# Designing a minibinder against a PIN domain-containing protein

The target is a PIN domain-containing protein from Verrucomicrobiota.

Target sequence: MVIYLDTSALIKLYLIESGSEELDQVVVSQDEPLPIWEIQEAELHNAFRLKVFRSEISEEAANQLAMNFRELKRKGFYYTPDLDRFELIPTFHQFSRHTQTLGCRTLDILHVVCAHLIEADTFISYDQRQCRLAEKIGLTVKTP

Starting binder: MEELIAELRQALRELEPRLEALGERYKRLRDSSDGSPSSKEARREVYREFWRLLRKVFRVEQRLFEAQDELEAAEEAQ

Folding the sequences together gives this model.
């Protein structure tokens, strides 16, 4: 079973908030490491920094969250999916046709493209635009 | 507030060695995997135990940082 977490879901693994317990049950039910590609990693680290800018967490807390992510990666709880760049860009252009009606931004679309290309069984996001795009593409969507 | 911080630090001291041991065990099982069903099941068992303990640790860490921030804010307002 392959589950894809966008950044809105991924951050809930590190910051406990509404929905975290339900998300935990979904993550525990799979028997493989989670797919994390370079775009997700970059977006996650920036999300921690934005929380400091917005005064939602301290810099010290953000540093701990980043360290926690690096430790999970080192211990093998994540893997980097093998994405074919010759499929990535054409697939992106195909999916971005929906932007005119859904208003998706580039990173929103890239999450859905990645989930599609890795044949994710479940796409998990709390972002409504990503969820609508994923449904349009035929992915199974969950917002726990 | 300082008493809560001390309690949360103590909880982390008790939980973190268990978490480290599970994480190292998971890593060893991943590194030595032969892809067999029994190898995958052993890994899955440790994965579930690790993940559950990790979430408990994250809850304690979050509470600790929140308590520290409240203490610092109170001290700065003085």
């Amino acid at each position: 079973m392959v589950i894809y977490l966008d950044t809105s879901a991924l951050i809930k693994l590190y910051l406990i908030e509404s929905g975290s317990e339900e998300l935990d049950q979904v993550v525990v039910s799979q028997d493989e490491p989670l797919p994390i590609w370079e775009i997700q990693e970059a977006e996650l680290h920036n999300a921690f920094r934005l929380k400091v800018f917005r005064s939602e967490i301290s810099e010290e807390a953000a540093n701990q969250l980043a360290m926690n992510f690096r430790e999970l990666k080192r211990k093998g709880f994540y893997y980097t999916p093998d994405l074919d760049r010759f499929e990535l860009i054409p697939t992106f252009h195909q999916f971005s046709r929906h932007t005119q009606t859904l208003g998706c931004r580039t990173l929103d679309i890239l999450h859905v493209v990645c989930a599609h290309l890795i044949e994710a069984d479940t796409f998990i996001s709390y972002d409504q635009r990503q969820c609508r795009l994923a449904e349009k593409i035929g992915l199974t969507v969950k917002t726990p | 507030m300082e008493e809560l911080i001390a309690e949360l630090r103590q909880a982390l001291r008790e939980l973190e060695p268990r978490l480290e041991a599970l994480g190292e065990r998971y890593k060893r099982l991943r590194d030595s995997s032969d892809g067999s069903p029994s190898s995958k099941e052993a890994r899955r068992e440790v994965y579930r135990e690790f993940w559950r303990l990790l979430r408990k640790v994250f809850r304690v860490e979050q509470r600790l940082f929140e308590a520290q921030d409240e203490l610092e804010a109170a001290e700065e307002a003085q």

All structures and binding effects here are computed, not measured, and may be mistaken.

## The face of binder helix 2

Problem 1. In which direction does Arg48Leu + Phe58His push predicted binding?

Solution. Downward, so the starting binder remains the incumbent, the best design so far. Binder Arg48 originally rests against target Val28, and Phe58 against target Leu13, Tyr14 and Asn68. Polar histidine may suit that largely hydrophobic patch poorly, but the variant cannot be placed reliably.

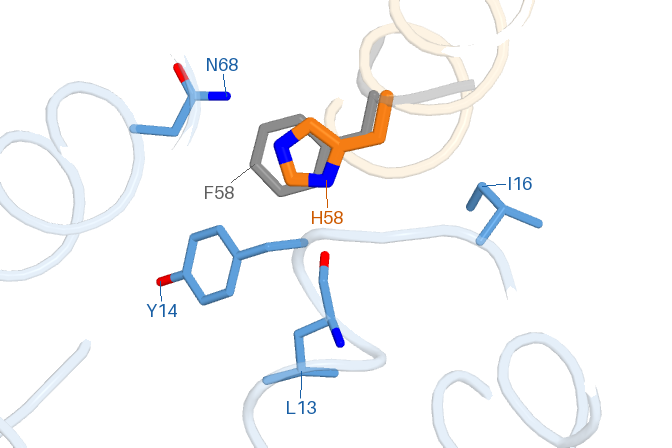
Phe58His, old side chain gray and new orange, with target Leu13, Tyr14, Ile16 and Asn68 in blue. Each close-up shows one of several predicted models, with close polar atoms joined by dashes; a bond that most other predictions lack is treated as absent in the text.

Problem 2. Does predicted binding rise after Arg52Gln + Asp69Glu?

Solution. No, it stays flat. Binder position 52 stops grazing target Val28, while the longer Glu69 settles against target Ser58. Both contacts seem peripheral.

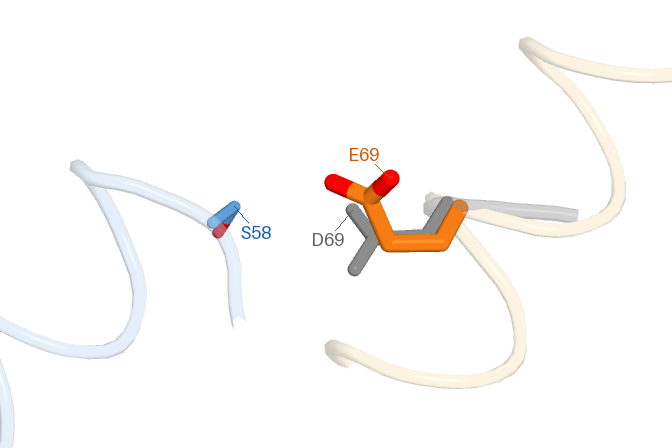
Asp69Glu beside target Ser58.

Problem 3. Would Arg48Gly + Phe65Leu make the binder better?

Solution. Probably not; it is predicted to be worse. Glycine only skims target Val28. Leucine keeps target Ala61 but misses Glu60 and Gln64, which the ring reaches. Lost packing or glycine's tendency to loosen helices could be responsible.

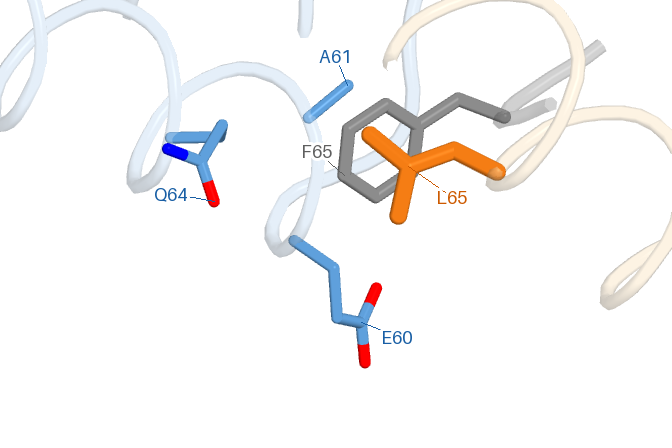
Phe65Leu with target Glu60, Ala61 and Gln64.

## The aromatic core and its neighbours

Problem 4. Which way does predicted affinity move with Tyr26Gln + Tyr47Gln + Phe58Leu?

Solution. Sharply downward. Both binder tyrosines originally lean on target Phe77, and Phe58 covers target Leu13 and Tyr14. Removing these rings plausibly strips away hydrophobic packing, though no dependable structure shows how.

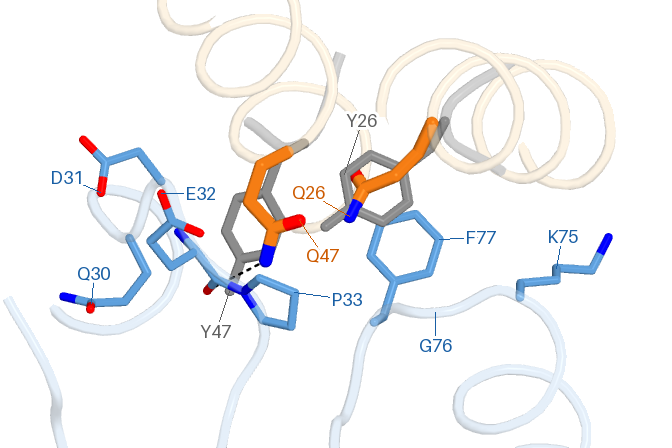
Tyr47Gln and Tyr26Gln with target Gln30 to Pro33 and Lys75 to Phe77.

Problem 5. Is Arg43Asn + Phe50Ser a stronger or weaker binder than the incumbent?

Solution. Weaker, by prediction. Neutral asparagine gives up the salt bridge to target Glu32. Small, polar serine retains target Phe77 but loses Leu72 and Lys75. Either loss could matter.

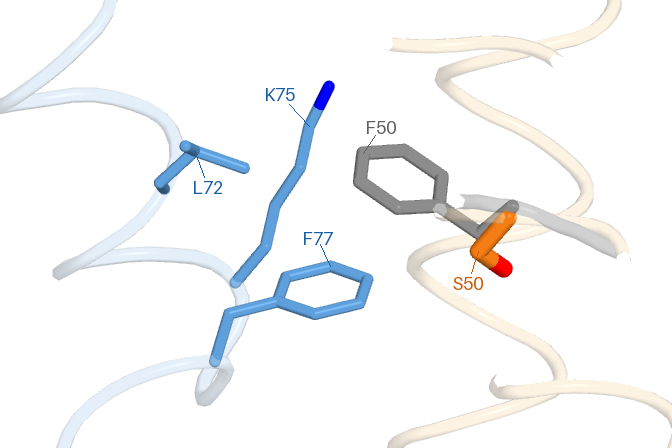
Phe50Ser with target Leu72, Lys75 and Phe77.

Problem 6. In which direction does Trp51Ile + Arg55Tyr + Asp69His push modelled binding?

Solution. Far downward. In the incumbent, Trp51 covers target Leu13, Val27 and Val28, Arg55 pairs with target Asp24 and hydrogen-bonds to the target backbone, and Asp69 merely brushes target Ser58. The central substitutions are likelier causes, but the variant's placement is uncertain.

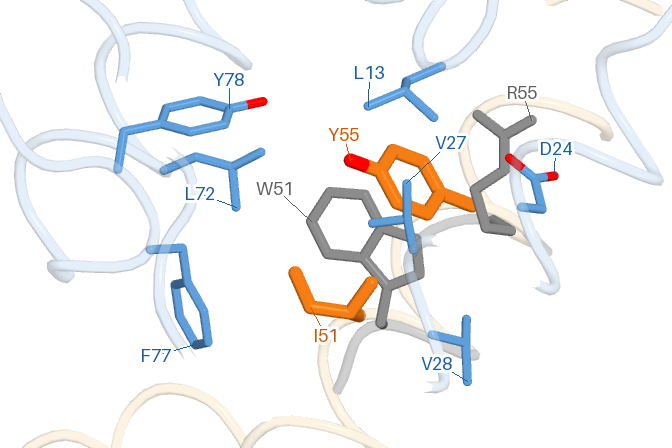
Arg55Tyr and Trp51Ile with target residues including Leu13, Asp24, Val27 and Val28.

Problem 7. Does predicted binding rise after Gly23Ala + Tyr26Phe + Arg43Lys?

Solution. No, it falls. Phenylalanine keeps target Phe77, lysine still pairs with target Glu32, and alanine meets target Lys75, so local contacts do not explain the drop. Elsewhere, binder Tyr47 gains packing, but binder Glu24 and Arg30 lose target Arg74 and Pro33, respectively.

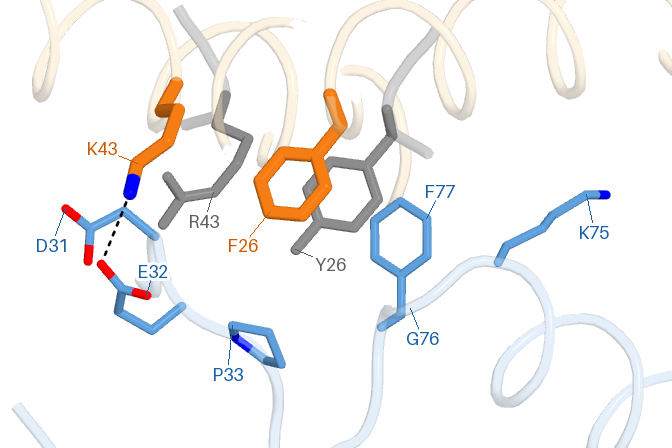
Tyr26Phe and Arg43Lys with target residues including Glu32, Pro33 and Phe77.

Problem 8. Would Tyr26Lys + Leu54Phe + Asp69Glu improve the binder?

Solution. Probably not; it is predicted to be much worse, with no trustworthy bound structure. Lysine replaces a ring lying on target Phe77, and phenylalanine may crowd target Leu72. Asp69Glu, seemingly harmless in step 2, is less suspect.

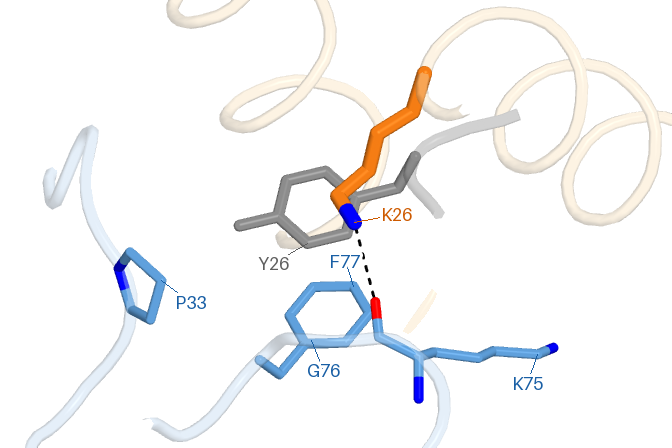
Tyr26Lys with target Pro33, Lys75, Gly76 and Phe77.

Problem 9. Which way does computed affinity move with Glu20Asp + Arg55Phe + Phe58Arg?

Solution. Sharply upward, making this the incumbent. Binder Phe55 trades arginine's salt bridge and backbone hydrogen bonds for wider packing across target Leu13, Asp24, Val27 and Val28. Binder Arg58 keeps target Tyr14 and Asn68 but leaves Leu13. Binder Asp20 still pairs with target Lys75, though near the like-charged Glu71. The ring may suit the hydrophobic patch better at position 55, but no mutation is tested alone.

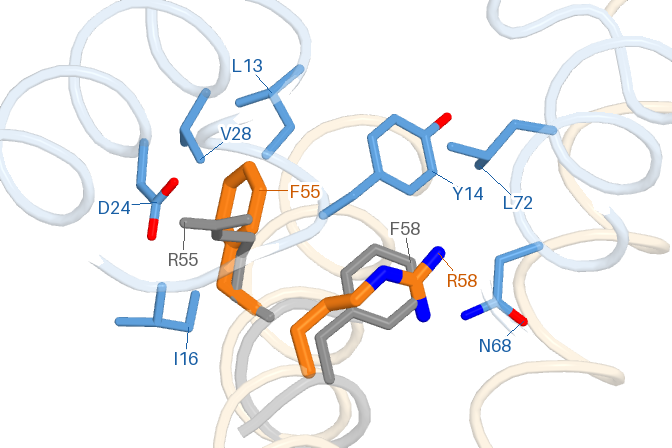
Arg55Phe and Phe58Arg with target residues including Leu13, Tyr14, Asp24 and Val28.

Problem 10. Is Leu54Val + Gln68Lys stronger or weaker than the incumbent?

Solution. Stronger, by prediction, and both mutations carry forward. Binder Lys68 forms a salt bridge with target Glu60, where glutamine had no lasting contact. The smaller valine withdraws from target Leu72, while binder Trp51 gains target Tyr78. Charge pairing, extra room in the core, or both may help.

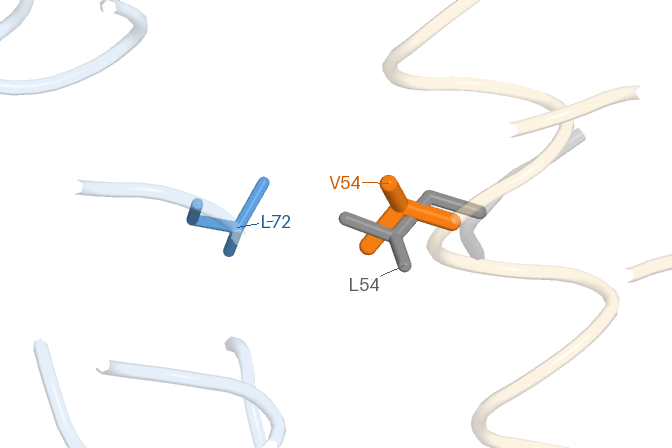
Leu54Val beside target Leu72.

## The charged rim

Problem 11. In which direction does Asp20Glu + Gly23Ala push predicted binding?

Solution. Upward, giving a new incumbent. The longer glutamate pairs with target Arg74 as well as Lys75, despite nearby Glu71. Alanine's methyl group rests on target Lys75, which also gains a salt bridge from binder Glu16. Both new residues favor helices, which may contribute.

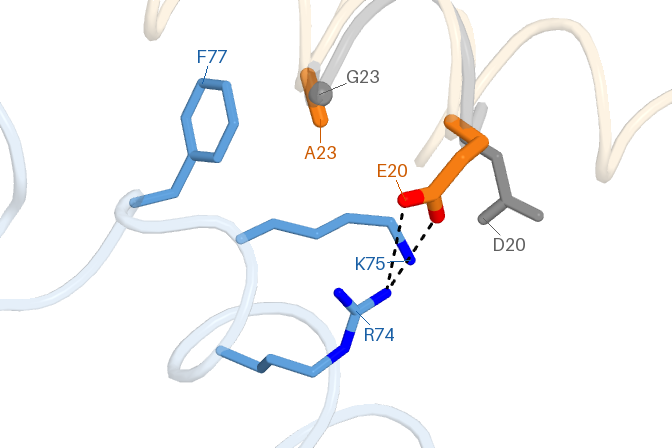
Asp20Glu and Gly23Ala with target Arg74, Lys75 and Phe77.

Problem 12. Does modelled binding rise after Lys27Arg + Glu66Arg?

Solution. No, it stays level. Neither position holds a lasting target contact before or after, which may be why even a charge reversal is tolerated.

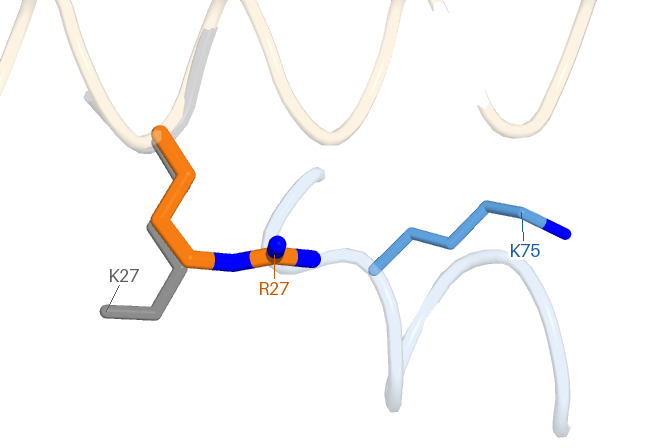
Lys27Arg with target Lys75.

Problem 13. Would Glu20Asp + Arg43Lys make the binder better?

Solution. Probably not; predicted binding looks unchanged. Aspartate loses target Arg74 but keeps Lys75 and avoids Glu71, perhaps an even trade. Lysine preserves the bridge to target Glu32. With Arg43Lys and Gly23Ala both tolerated in other combinations, suspicion for step 7 shifts toward Tyr26Phe.

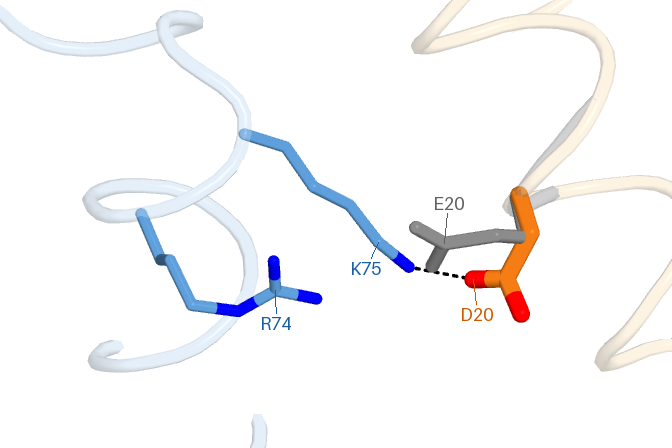
Glu20Asp with target Arg74 and Lys75.

Problem 14. Which way does predicted affinity move with Lys27Arg + Arg44Lys?

Solution. Nowhere; it stays put. Binder Arg27 only brushes target Lys75. Binder Lys44 stays against target Asp31 without arginine's salt bridge, suggesting that bridge is dispensable.

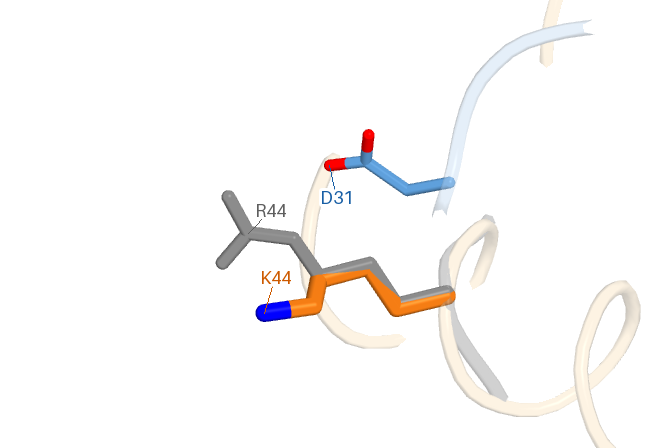
Arg44Lys beside target Asp31.

Problem 15. Is Arg44Lys + Glu75Leu stronger or weaker than the incumbent?

Solution. Neither; it is predicted to be about on par. The bridge to target Asp31 again disappears, and binder position 75 stays out of the interface with either side chain.

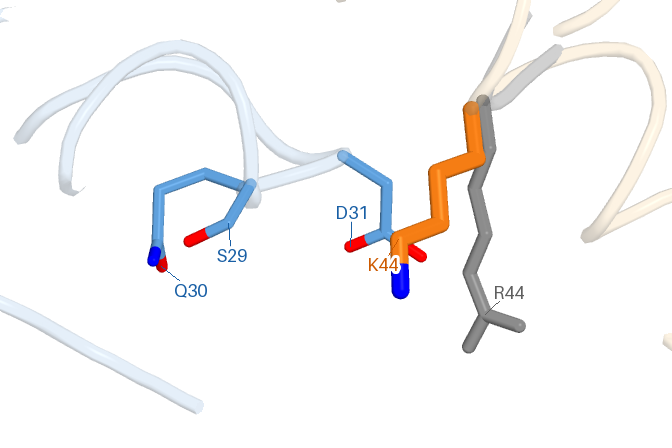
Arg44Lys with target Ser29, Gln30 and Asp31.

Problem 16. In which direction does Glu24Lys + Asp69Gln push computed binding?

Solution. Neither way. Binder Glu24 has already lost its starting salt bridges, and lysine finds no partner. Glutamine drops only a faint contact with target Ser58.

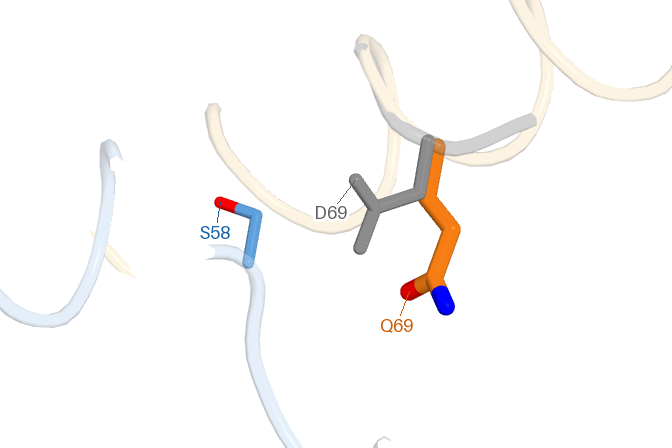
Asp69Gln beside target Ser58.

## The flanks of binder helix 2

Problem 17. Does predicted binding rise after Lys27Arg + Leu64Tyr + Asp69Gln?

Solution. No, it stays flat. Binder positions 27 and 64 remain unengaged. Glutamine skims target Ser55 through Ser58, a wider reach than aspartate's but apparently too light to matter.

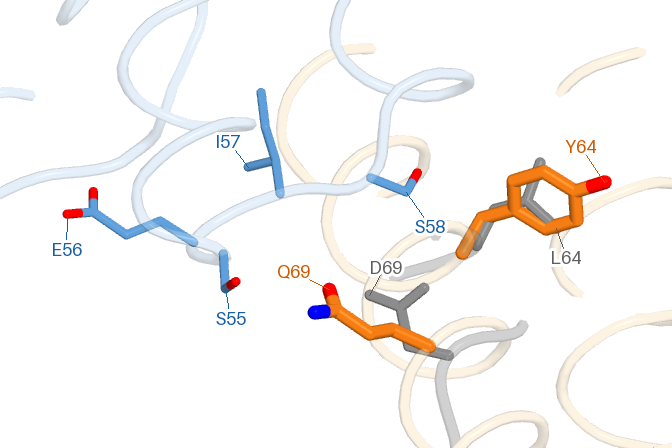
Asp69Gln and Leu64Tyr with target Ser55 to Ser58.

Problem 18. Would Lys27Arg + Arg44Lys + Arg52Leu improve the binder?

Solution. Probably not; the prediction is about the same. This adds Arg52Leu to the neutral pair from step 14, so leucine's closer contact with target Val28 seems to bring little.

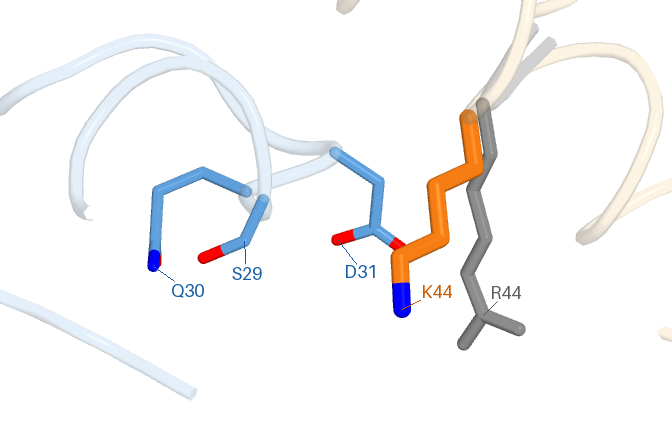
Arg44Lys with target Ser29, Gln30 and Asp31.

Problem 19. Which way does expected affinity move with Arg52Trp + Val54Leu?

Solution. Downward. The larger side chains press more closely on target Val28 and Leu72, respectively, yet binder Trp51 loses target Tyr78. That contact arrived with valine in step 10, so bulk at position 54 may shift Trp51, although Arg52Trp could also be responsible.

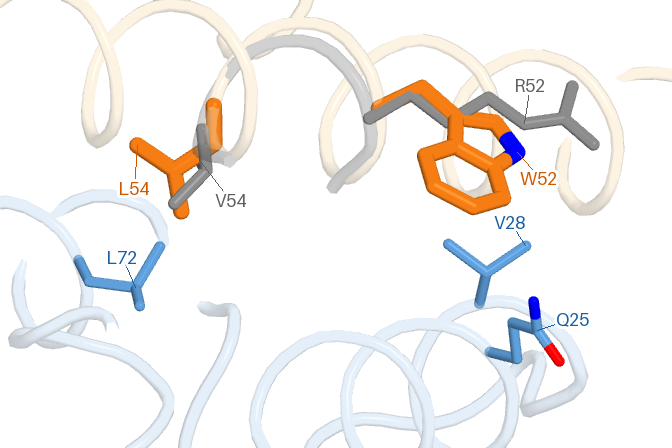
Arg52Trp and Val54Leu with target Gln25, Val28 and Leu72.

## The whole interface

The best design is the incumbent from step 11, predicted to bind far better than the start. It carries Gly23Ala + Leu54Val + Arg55Phe + Phe58Arg + Gln68Lys, with position 20 back at glutamate.

Final binder: MEELIAELRQALRELEPRLEALAERYKRLRDSSDGSPSSKEARREVYREFWRLVFKVRRVEQRLFEAKDELEAAEEAQ

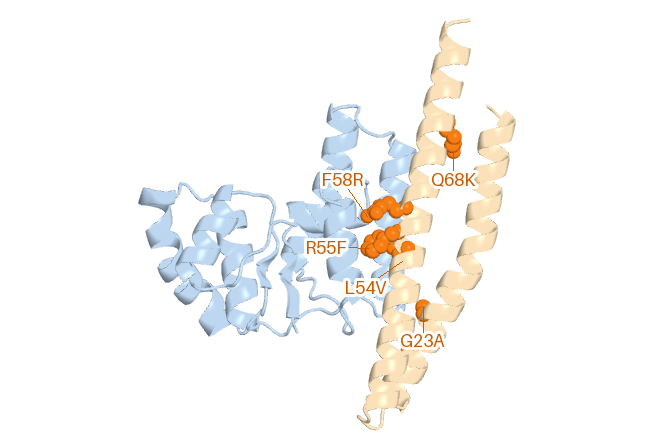
The final complex, with the target pale blue, the binder pale orange and side chains that differ from the start as orange spheres.

The predictions favor an aromatic core. Binder Tyr26, Tyr47, Phe50 and Trp51 gather around target Phe77, while binder Trp51 and Phe55 cover target Leu13 and Val27. Small side chains, alanine at 23 and valine at 54, fit beside these rings. Alongside Phe55, binder position 58 suits arginine, which in the final model takes over the original Arg55's bonds to target Asp24 and the Lys12 backbone. Farther along, binder Glu61 and Gln62 hydrogen-bond to target Asn68 and the Ile16 backbone, and binder Phe65 spans target Glu60, Ala61 and Gln64.

At the rim, the models favor complementary charges: an acid at binder position 20 facing target Lys75, and bases at 43 and 68 facing target Glu32 and Glu60. They show little gain from the substitutions tried at binder positions 27, 64, 66, 69 and 75. Although the evidence comes from combined mutations, the predictions argue against adding bulk at 54, or replacing the rings at 26, 47, 50, 51 and 65 with smaller or polar side chains.